# A minibinder against a bacterial DUF501 domain-containing protein

An arginine stands out from one helix of this bacterial DUF501 domain-containing protein, offering a positive charge and a long packing surface beside exposed leucines.

Target sequence: MPLDSSQDDCIVESLLGRKPQGDYEIAVRRLDGTPRVIKNAPFLNDGTPMPTTYWLIDPVDKLLISRLESTGAIDEAEREIGLEKLKEIHLTYEQQRDKSIDRDYEGPRPSGGVGGTRKGIKCLHAHYAWFLAGGNDPVGLWIENQLSEENCNKTQN

Starting binder, 63 residues: QKKLAKMTESEYEELEEALEKFVKRLPDPALAEKYRKRYRAQIAEAKKNGGAGRYFLKYYEKQ

Computed backbone of the complex, before any changes:
């Protein structure tokens, strides 16, 4: 049964471990209604640029991604996807984020692509969050396949 | 050899700790207990099936 959306803010604060410092919306939910990914405004309430548009906030997802990172998966994903493709991925992410910023804005802007970088992979959490939210991110798809392959290998014998 | 081996008991303990931190921050005790029961059941089921945490997501996606 879905959760009442009036509790969303308290659930998100509890998942984050702090009050959000900028506007956000819930981009992805688990089937039970629990917030899983939030989409951040490009600026915090104090005007600080917020380059990371999508945060993965579900504790299960966060642990699984951290486990994957500890296996050297960032380096492997960089080799599999390629640095030139990653530049394209970061540019796409940056362009999509920038569409929500007024054309007349003259102050500091959020910079960088996924995870705030323009080269390679900074963290898998940011890629996976964007992918879950519907982003066309080959790194996110790669992550999904890694997690799914673990389950399949369990059925041997 | 696959990269993501089964979660160890230590990794399940880490997950349980993270989930308890989330649950403890919830202001409504009834909501907190609902989540605590849900997560305990999910972890118990994952352990029985030898499943990685991805099992949780597949389980919910089929609702």
């Amino acid at each position: 049964m879905p959760l009442d959306s009036s509790q969303d803010d308290c659930i998100v604060e509890s998942l984050l471990g702090r009050k959000p410092q900028g506007d956000y919306e819930i981009a992805v939910r688990r089937l039970d209604g629990t917030p899983r990914v939030i989409k951040n405004a490009p600026f915090l309430n104090d005007g600080t640029p917020m380059p990371t548009t999508y945060w993965l906030i579900d504790p299960v997802d966060k642990l699984l991604i951290s486990r994957l990172e500890s296996t050297g998966a960032i380096d492997e994903a960089e080799r599999e996807i390629g640095l030139e493709k990653l530049k394209e991925i970061h540019l796409t992410y940056e362009q999509q984020r920038d569409k929500s910023i007024d054309r007349d804005y003259e102050g500091p802007r959020p910079s960088g692509g996924v995870g705030g970088t323009r080269k390679g992979i900074k963290c898998l959490h940011a890629h996976y969050a964007w992918f879950l939210a519907g982003g066309n991110d080959p790194v996110g798809l790669w992550i999904e396949n890694q997690l799914s392959e673990e389950n399949c290998n369990k059925t041997q014998n | 050899q696959k990269k993501l081996a089964k979660m160890t008991e230590s990794e399940y303990e880490e997950l349980e700790e993270a989930l308890e931190k989330f649950v403890k921050r919830l202001p409504d005790p009834a909501l907190a207990e609902k989540y605590r029961k849900r997560y305990r059941a999910q972890i118990a089921e994952a352990k029985k099936n030898g499943g990685a945490g991805r099992y949780f997501l597949k389980y919910y996606e089929k609702q």

That arginine, the target's Arg67, meets the binder's Ala5 backbone, Met7 and Glu11. The rest of binder helix 1 runs past the target's Leu63, Val60, Ile11 and Ser14, while helices 2 and 3 reach toward its Arg30 and Asp32.

All structures and binding outcomes here are computational predictions, and none has been measured. Each trial mutates the working design, the best binder so far.

## Helices 2 and 3 and their neighboring loops

Trial 1 makes L26F, L31G, Y35F and K62P. The predicted effect is strongly negative, with no reliable pose. Binder Leu26 and Leu31 normally cover the target's Ile11, and Tyr35 hydrogen-bonds to its Thr34. Glycine removes a packing side chain and phenylalanine the hydroxyl, while glycine and proline may also destabilize their helices.

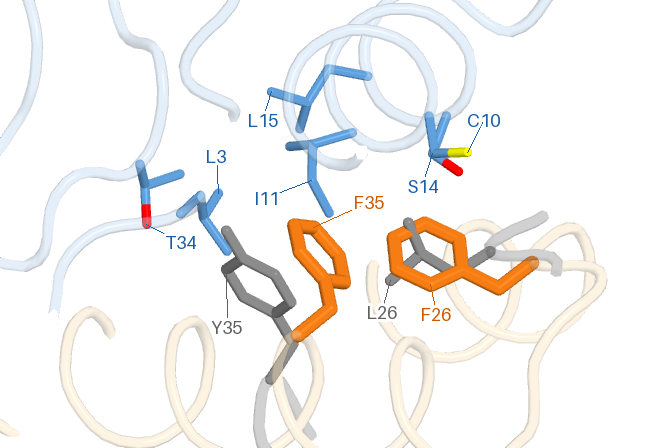
L26F and Y35F near target Ile11, Ser14 and Thr34, with old side chains gray, new ones orange and target residues blue. Each close-up shows one of several predicted models, with close polar atoms joined by dashes; a bond that most other predictions lack is treated as absent in the text.

Trial 2 combines T8S, K34Y, A52K and R54S, and the predicted effect is positive. Binder position 34, previously without a steady partner, now packs on the target's Leu3 and hydrogen-bonds to its Asp32. Ser54 removes a positive charge near target Arg36 and hydrogen-bonds to target Glu150, which binder Lys52 also packs against. Ser8 makes no steady contact. Added packing and reduced repulsion plausibly help, though the pose shifts and the credit cannot be divided. All four mutations enter the working design.

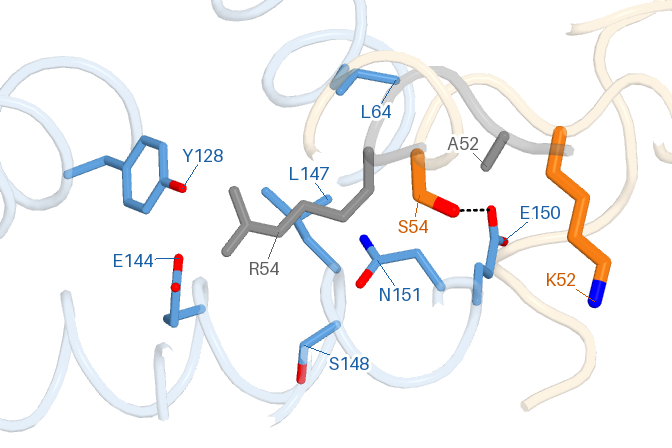
R54S and A52K near target Leu64, Leu147 and Glu150.

For trial 3, with A5L, E11D, Y34K and Y60F, the predicted effect is negative. Binder Lys34 gives up the target's Leu3 and Asp32, and Phe60, lacking a hydroxyl, loses a hydrogen bond to target Asp58. Asp11 keeps the salt bridge to target Arg67, but position 5 trades its backbone hydrogen bond there for packing. The lost tyrosine contacts are a likely cost.

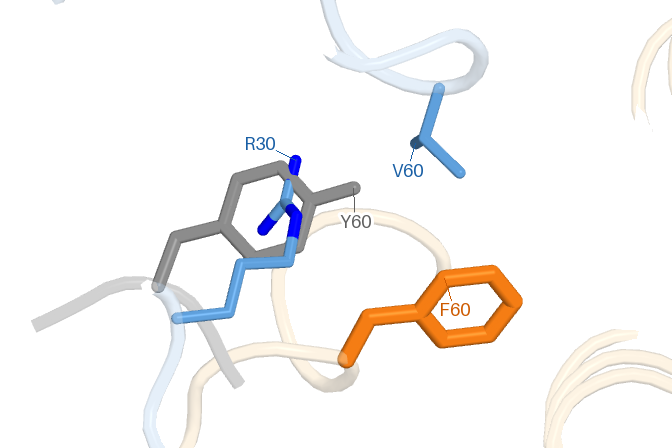
Y60F near target Arg30 and Val60, with the old binder laid onto the new pose.

Trial 4 pairs L4N with E61D, for a positive predicted effect. Binder Asn4 leaves the target's Leu68 and Glu150 for its Cys152. At the end of helix 3, the shorter Asp61 forms a salt bridge with target Arg30 and a hydrogen bond to the backbone of target Leu31, which glutamate only grazed. In the shifted pose, binder Lys58 bonds to the target's Tyr128 and Glu144, despite lying near its Arg36. Better-placed polar groups may explain the gain. Both mutations carry forward.

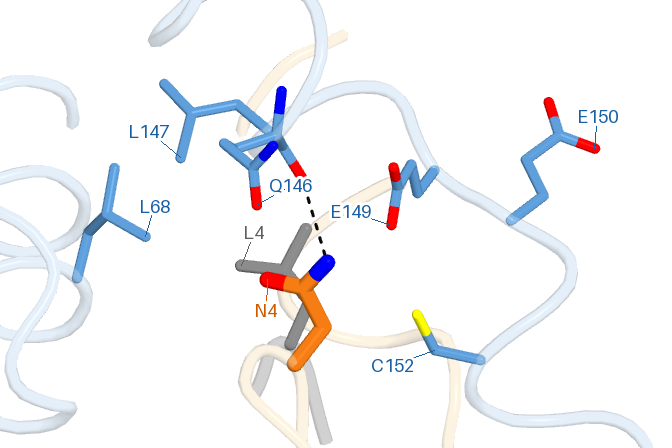
L4N near target Leu68, Glu150 and Cys152.

## Helix 1 and the two ends of the binder

Trial 5 introduces A5S, L15I, F22N and Y59D. Its predicted effect is sharply negative, and the complex cannot be modelled with confidence. Binder Phe22 normally covers the target's Ile11, Ser14 and Leu15, a largely nonpolar patch that a small, polar asparagine probably suits poorly. Branching at binder position 15 may also disturb packing on target Val60 and Leu63.

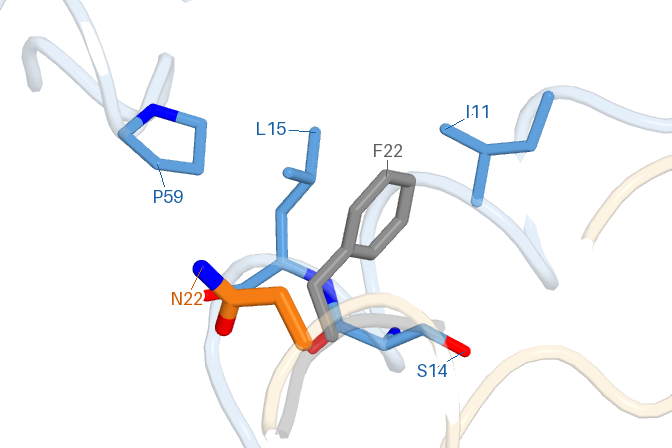
F22N near target Ile11, Ser14 and Leu15, with the variant laid onto the earlier pose.

In trial 6, A5S, M7L, Y55A and K58E have a large negative predicted effect. Binder Ser5 keeps the backbone bond to target Arg67, but Leu7 no longer reaches target Leu63. Glu58 loses the lysine's bonds to the target's Tyr128 and Glu144, and binder Asp61 leaves target Leu31. Reversing a charge beside a target glutamate is a plausible cause.

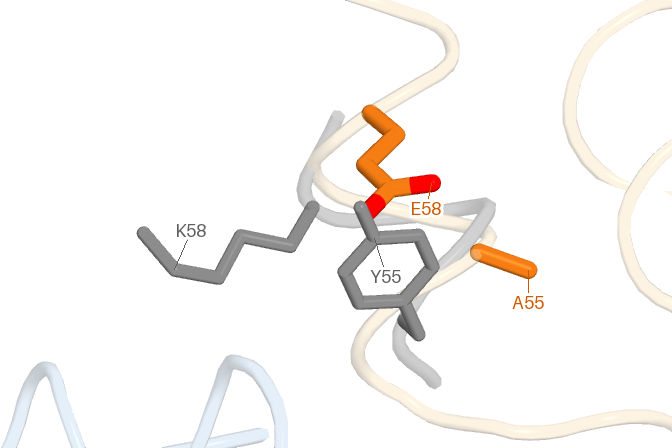
K58E and Y55A, with the old binder laid onto the new pose and no target residue close enough to draw.

Trial 7 tests K3L and L57N; the predicted effect is negative. In the binder's N-terminal loop, Lys3 forms a salt bridge with target Glu76 and a hydrogen bond with target Gln146. Leucine instead packs on the target's Leu64, Arg67 and Leu147. Binder Asn57 gains a hydrogen bond to target Arg30, but Lys58 loses its polar partners as the pose shifts. The new contacts apparently do not repay these losses.

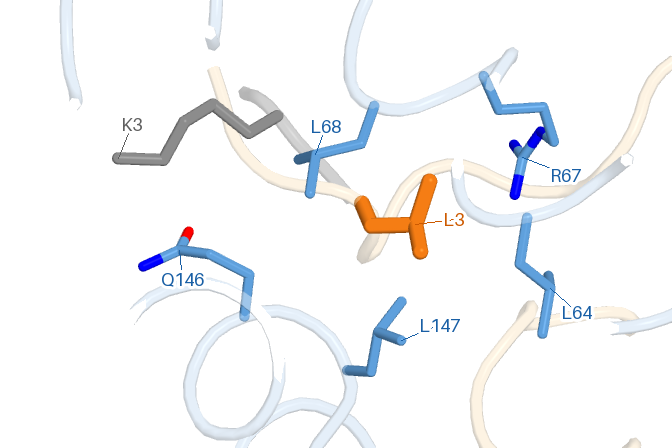
K3L near target Leu64, Arg67 and Leu147, with the old binder laid onto the new pose.

With K3E, A5L, Y34R and Y55H, trial 8 has a strongly negative predicted effect. Binder Glu3 finds no steady partner, as might be expected of an acid replacing the partner of target Glu76. Leu5 loses the backbone bond to target Arg67, and Arg34 only brushes target Leu3, dropping the bond to target Asp32. Several anchors go together, so none can be singled out.

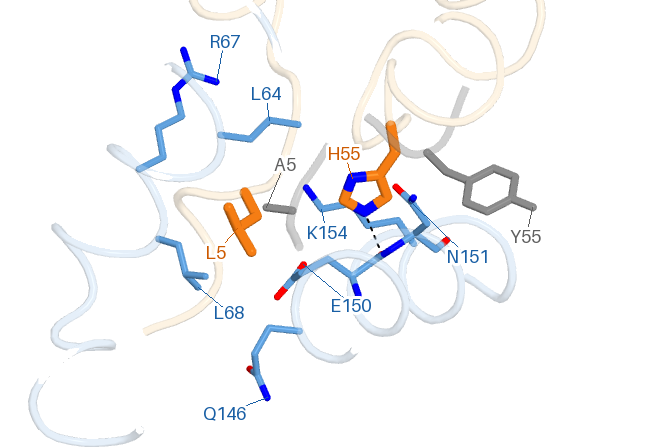
A5L and Y55H near target Arg67, Glu150 and Asn151, with the old binder laid onto the new pose.

## The turn into helix 2 and the N-terminal arm

Trial 9 makes L19V, R25L, L31I and Y35F. The predicted effect is heavily negative, leaving no dependable pose. Binder Arg25 normally exchanges hydrogen bonds with target Ser14, and leucine cannot supply the side-chain bond. Phe35 again lacks the hydroxyl for target Thr34. The branched Val19 and Ile31 may also fit less well against the target's Pro59 and Ile11, respectively.

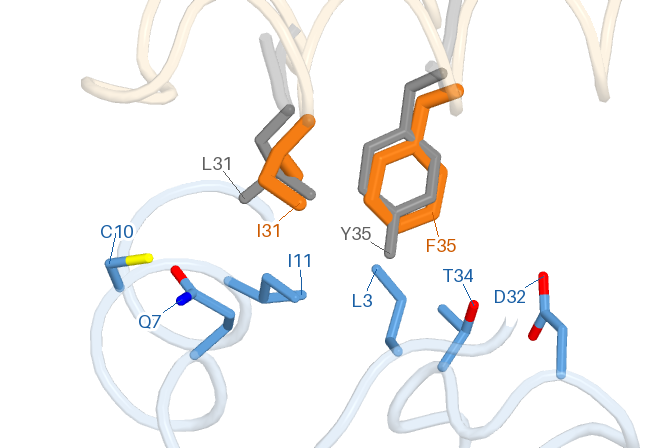
Y35F and L31I near target Gln7, Ile11 and Thr34.

Trial 10 joins K3L to E11D, and the predicted effect is negative. Binder Asp11 preserves both the packing and the salt bridge with target Arg67. Leu3 again exchanges bonds to the target's Glu76 and Gln146 for packing. This points toward the lost lysine, although the shorter acid could contribute.

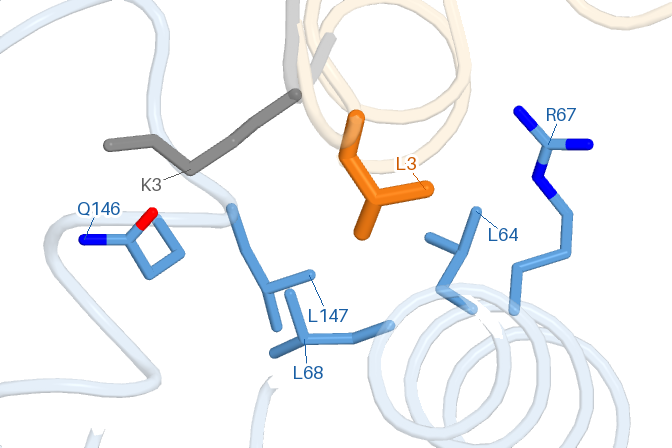
K3L near target Arg67, Gln146 and Leu147, with the old binder laid onto the new pose.

R25K and Y34M, in trial 11, give a large negative predicted effect and no trustworthy pose. Lysine keeps binder position 25 positive but lacks the broad guanidinium group that arginine can present to target Ser14. Methionine at 34 cannot reproduce tyrosine's hydrogen bond to target Asp32. Charge or hydrophobicity alone may be insufficient at one or both positions.

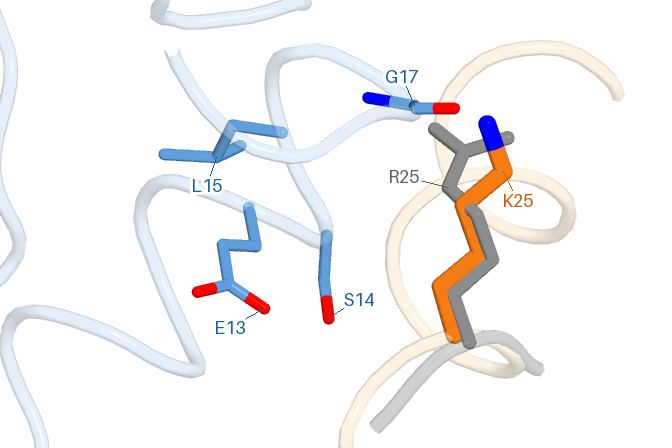
R25K near target Glu13, Ser14 and Gly17, with the variant laid onto the earlier pose.

## The face around target Leu63 and Leu147

Trial 12 brings K3F, E14N, L15M and L19H. The predicted effect is negative. Binder Phe3 packs on the target's Leu64, Arg67, Leu68 and Leu147 but gives up the lysine's bonds. Met15 preserves leucine's contacts, whereas Asn14 and His19 release the target's Leu63 and Pro59. Binder Arg25 swaps its bonds to target Ser14 for a salt bridge to target Glu13, suggesting a loosened helix 1.

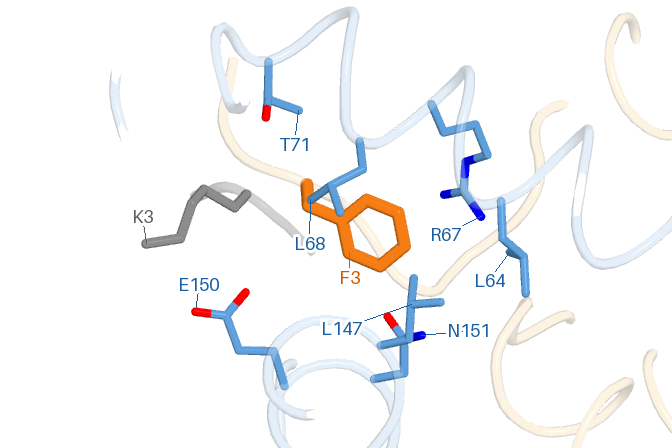
K3F near target Leu64, Arg67, Leu68 and Leu147.

Trial 13 combines E11D, L15M, R38Y and Q42L, with a strongly negative predicted effect. Binder Asp11 and Met15 keep their partners, and position 42 stays marginal. Tyr38 packs on target Arg30, relieving a like-charge pairing but sacrificing the salt bridge to target Asp32. The pose shifts and binder Lys58 loses the target's Tyr128 and Glu144. These lost polar links likely outweigh the relief.

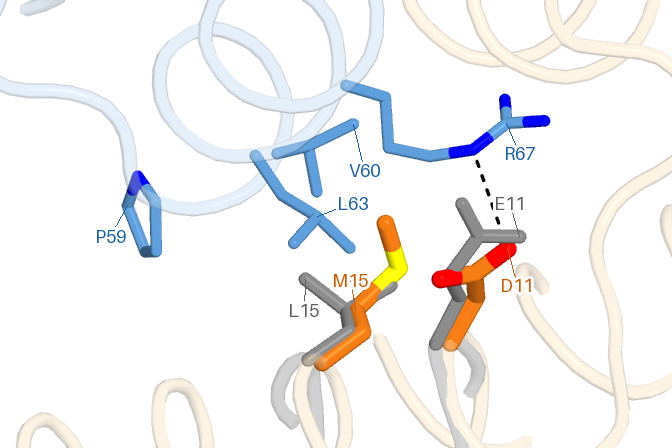
L15M and E11D near target Val60, Leu63 and Arg67.

Trial 14 applies K3Y, L15I, Y39Q and Y55F, and the predicted effect is negative by a wide margin. Binder Tyr3 only skims the target, and Ile15 keeps target Leu63 but loses Val60. Positions 39 and 55 had little contact to lose. Binder Met7 and Glu14 also leave the target's Arg67 and Leu63, so the damage seems to spread along this face.

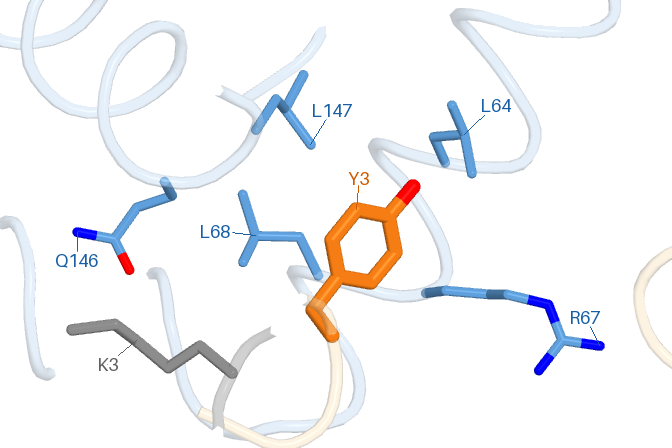
K3Y near target Arg67, Leu68 and Gln146, with the old binder laid onto the new pose.

For K3L, M7L, L57N and K58E in trial 15, the predicted effect is strongly negative. Both binder lysines lose their salt bridges, and Leu7 loses target Leu63. New hydrogen bonds, from binder Asn57 to target Arg30 and from Glu58 to target Asn151, appear to be poor compensation. The drop exceeds that of trial 7, suggesting that M7L, K58E or both add a cost.

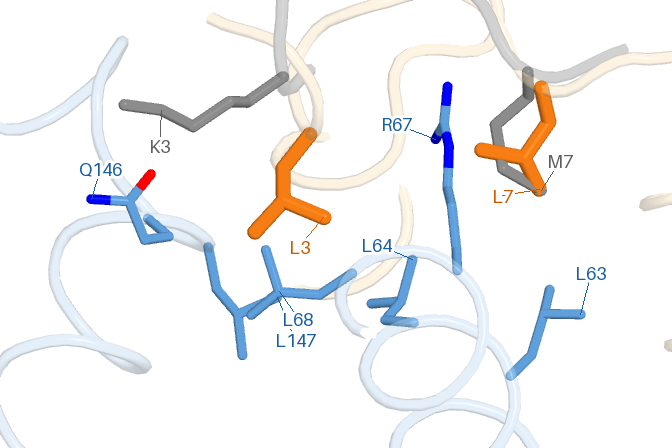
K3L and M7L near target Leu63, Arg67 and Leu147, with the old binder laid onto the new pose.

Trial 16 makes N4L and E45A. The predicted effect is neutral, and the working design stays. Binder Leu4 leaves target Cys152 and lightly touches the target's Gln146 and Leu147, while position 45 has no steady contact either way. Since restoring leucine appears to cost little, E61D may have mattered more in trial 4.

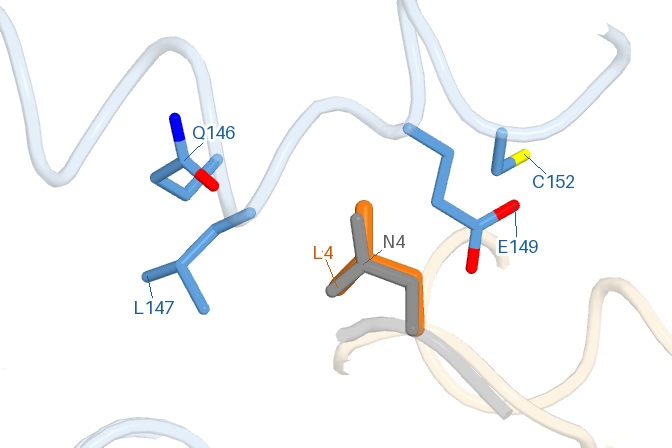
N4L near target Gln146, Leu147 and Cys152.

## The hydrophobic center and the flanking loops

Trial 17 introduces L15P, L26W, K52Q and Y55D. A large negative effect is predicted, without a credible pose. Proline probably distorts binder helix 1 where it meets the target's Val60 and Leu63. Tryptophan at 26, like phenylalanine earlier, may be too bulky against the target's Ile11 and Ser14.

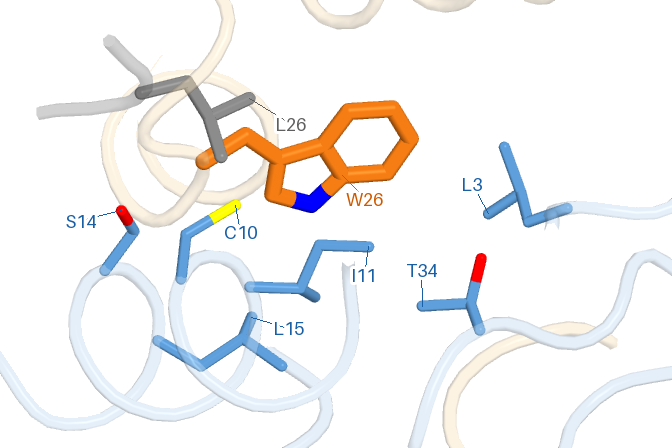
L26W near target Ile11 and Ser14, with the variant laid onto the earlier pose.

In trial 18, M7L, F22Y, Y34W and Y39D have a severely negative predicted effect, and the pose is again uncertain. Binder Tyr22 would bring a hydroxyl to the patch around the target's Ile11 and Leu15, while Trp34 lacks tyrosine's hydroxyl for target Asp32. Asp39 might also unsettle the binder's fold. The previous contacts cannot separate these possibilities.

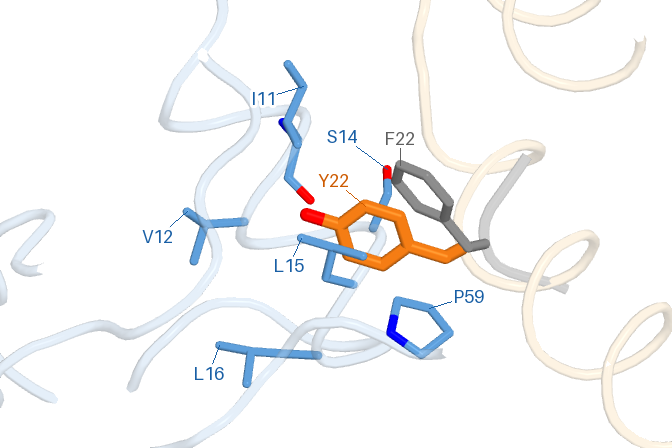
F22Y near target Ile11, Ser14 and Leu15, with the variant laid onto the earlier pose.

Trial 19 combines K3L, A5K, K52D and Y59F; the predicted effect is negative. Binder Asp52 gains a salt bridge to target Lys154. However, Leu3 loses the lysine's bonds, Lys5 drops the backbone bond to target Arg67, and Lys58 leaves the target's Tyr128 and Glu144. The new charge pair seems unable to offset these losses.

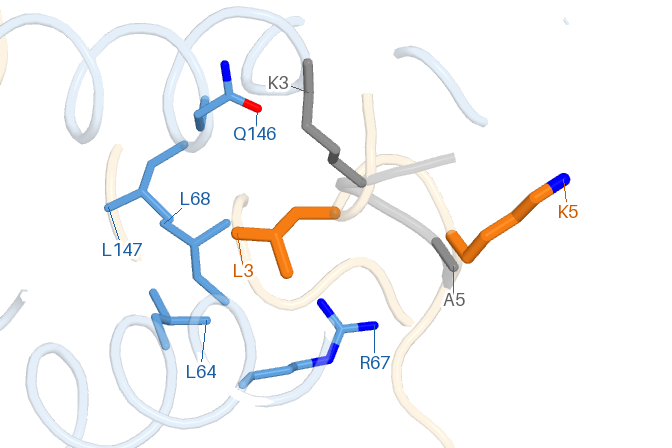
K3L and A5K near target Arg67 and Leu68, with the old binder laid onto the new pose.

## The interface as a whole

The best design overall comes from trial 4 and carries L4N, T8S, K34Y, A52K, R54S and E61D. It has a confidently modelled interface and is predicted to bind better than the start.

Final binder: QKKNAKMSESEYEELEEALEKFVKRLPDPALAEYYRKRYRAQIAEAKKNGGKGSYFLKYYDKQ

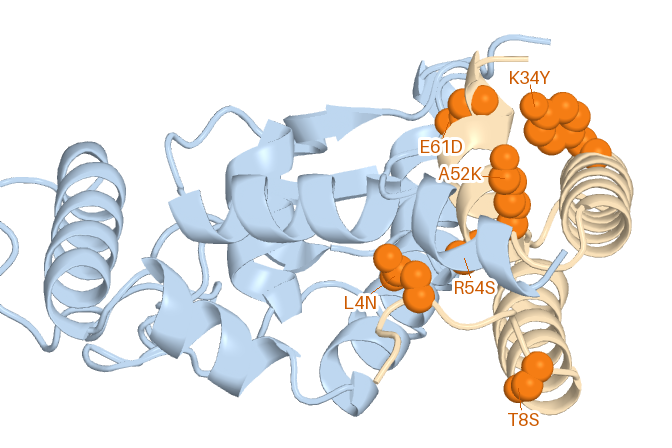
The final complex, with the target pale blue, the binder pale orange and side chains that differ from the start as orange spheres.

The predictions favor a nonpolar center held by specific polar contacts, though mutations always come in groups, so each preference is an inference. In the center, binder Met7, Leu15 and Leu19 cover the target's Pro59, Val60 and Leu63, while Phe22, Leu26 and Leu31 surround its Ile11. Target Arg67 takes an acid at binder position 11 and backbone hydrogen bonds from positions 5 and 6.

Around the edge, the predictions favor binder Lys3 for target Glu76, Arg25 for target Ser14, and Lys58 for target Tyr128 and Glu144. Across the target's loop, they favor binder Tyr34 and Arg38 for its Asp32, Tyr35 for its Thr34, and Asp61 for its Arg30 and Leu31 backbone. Binder positions 4 and 45 look tolerant.

They disfavor trading these polar anchors for hydrophobic packing, placing acids at binder positions 3 or 58, adding bulk or polarity around target Ile11, and putting proline or glycine into the binding helices.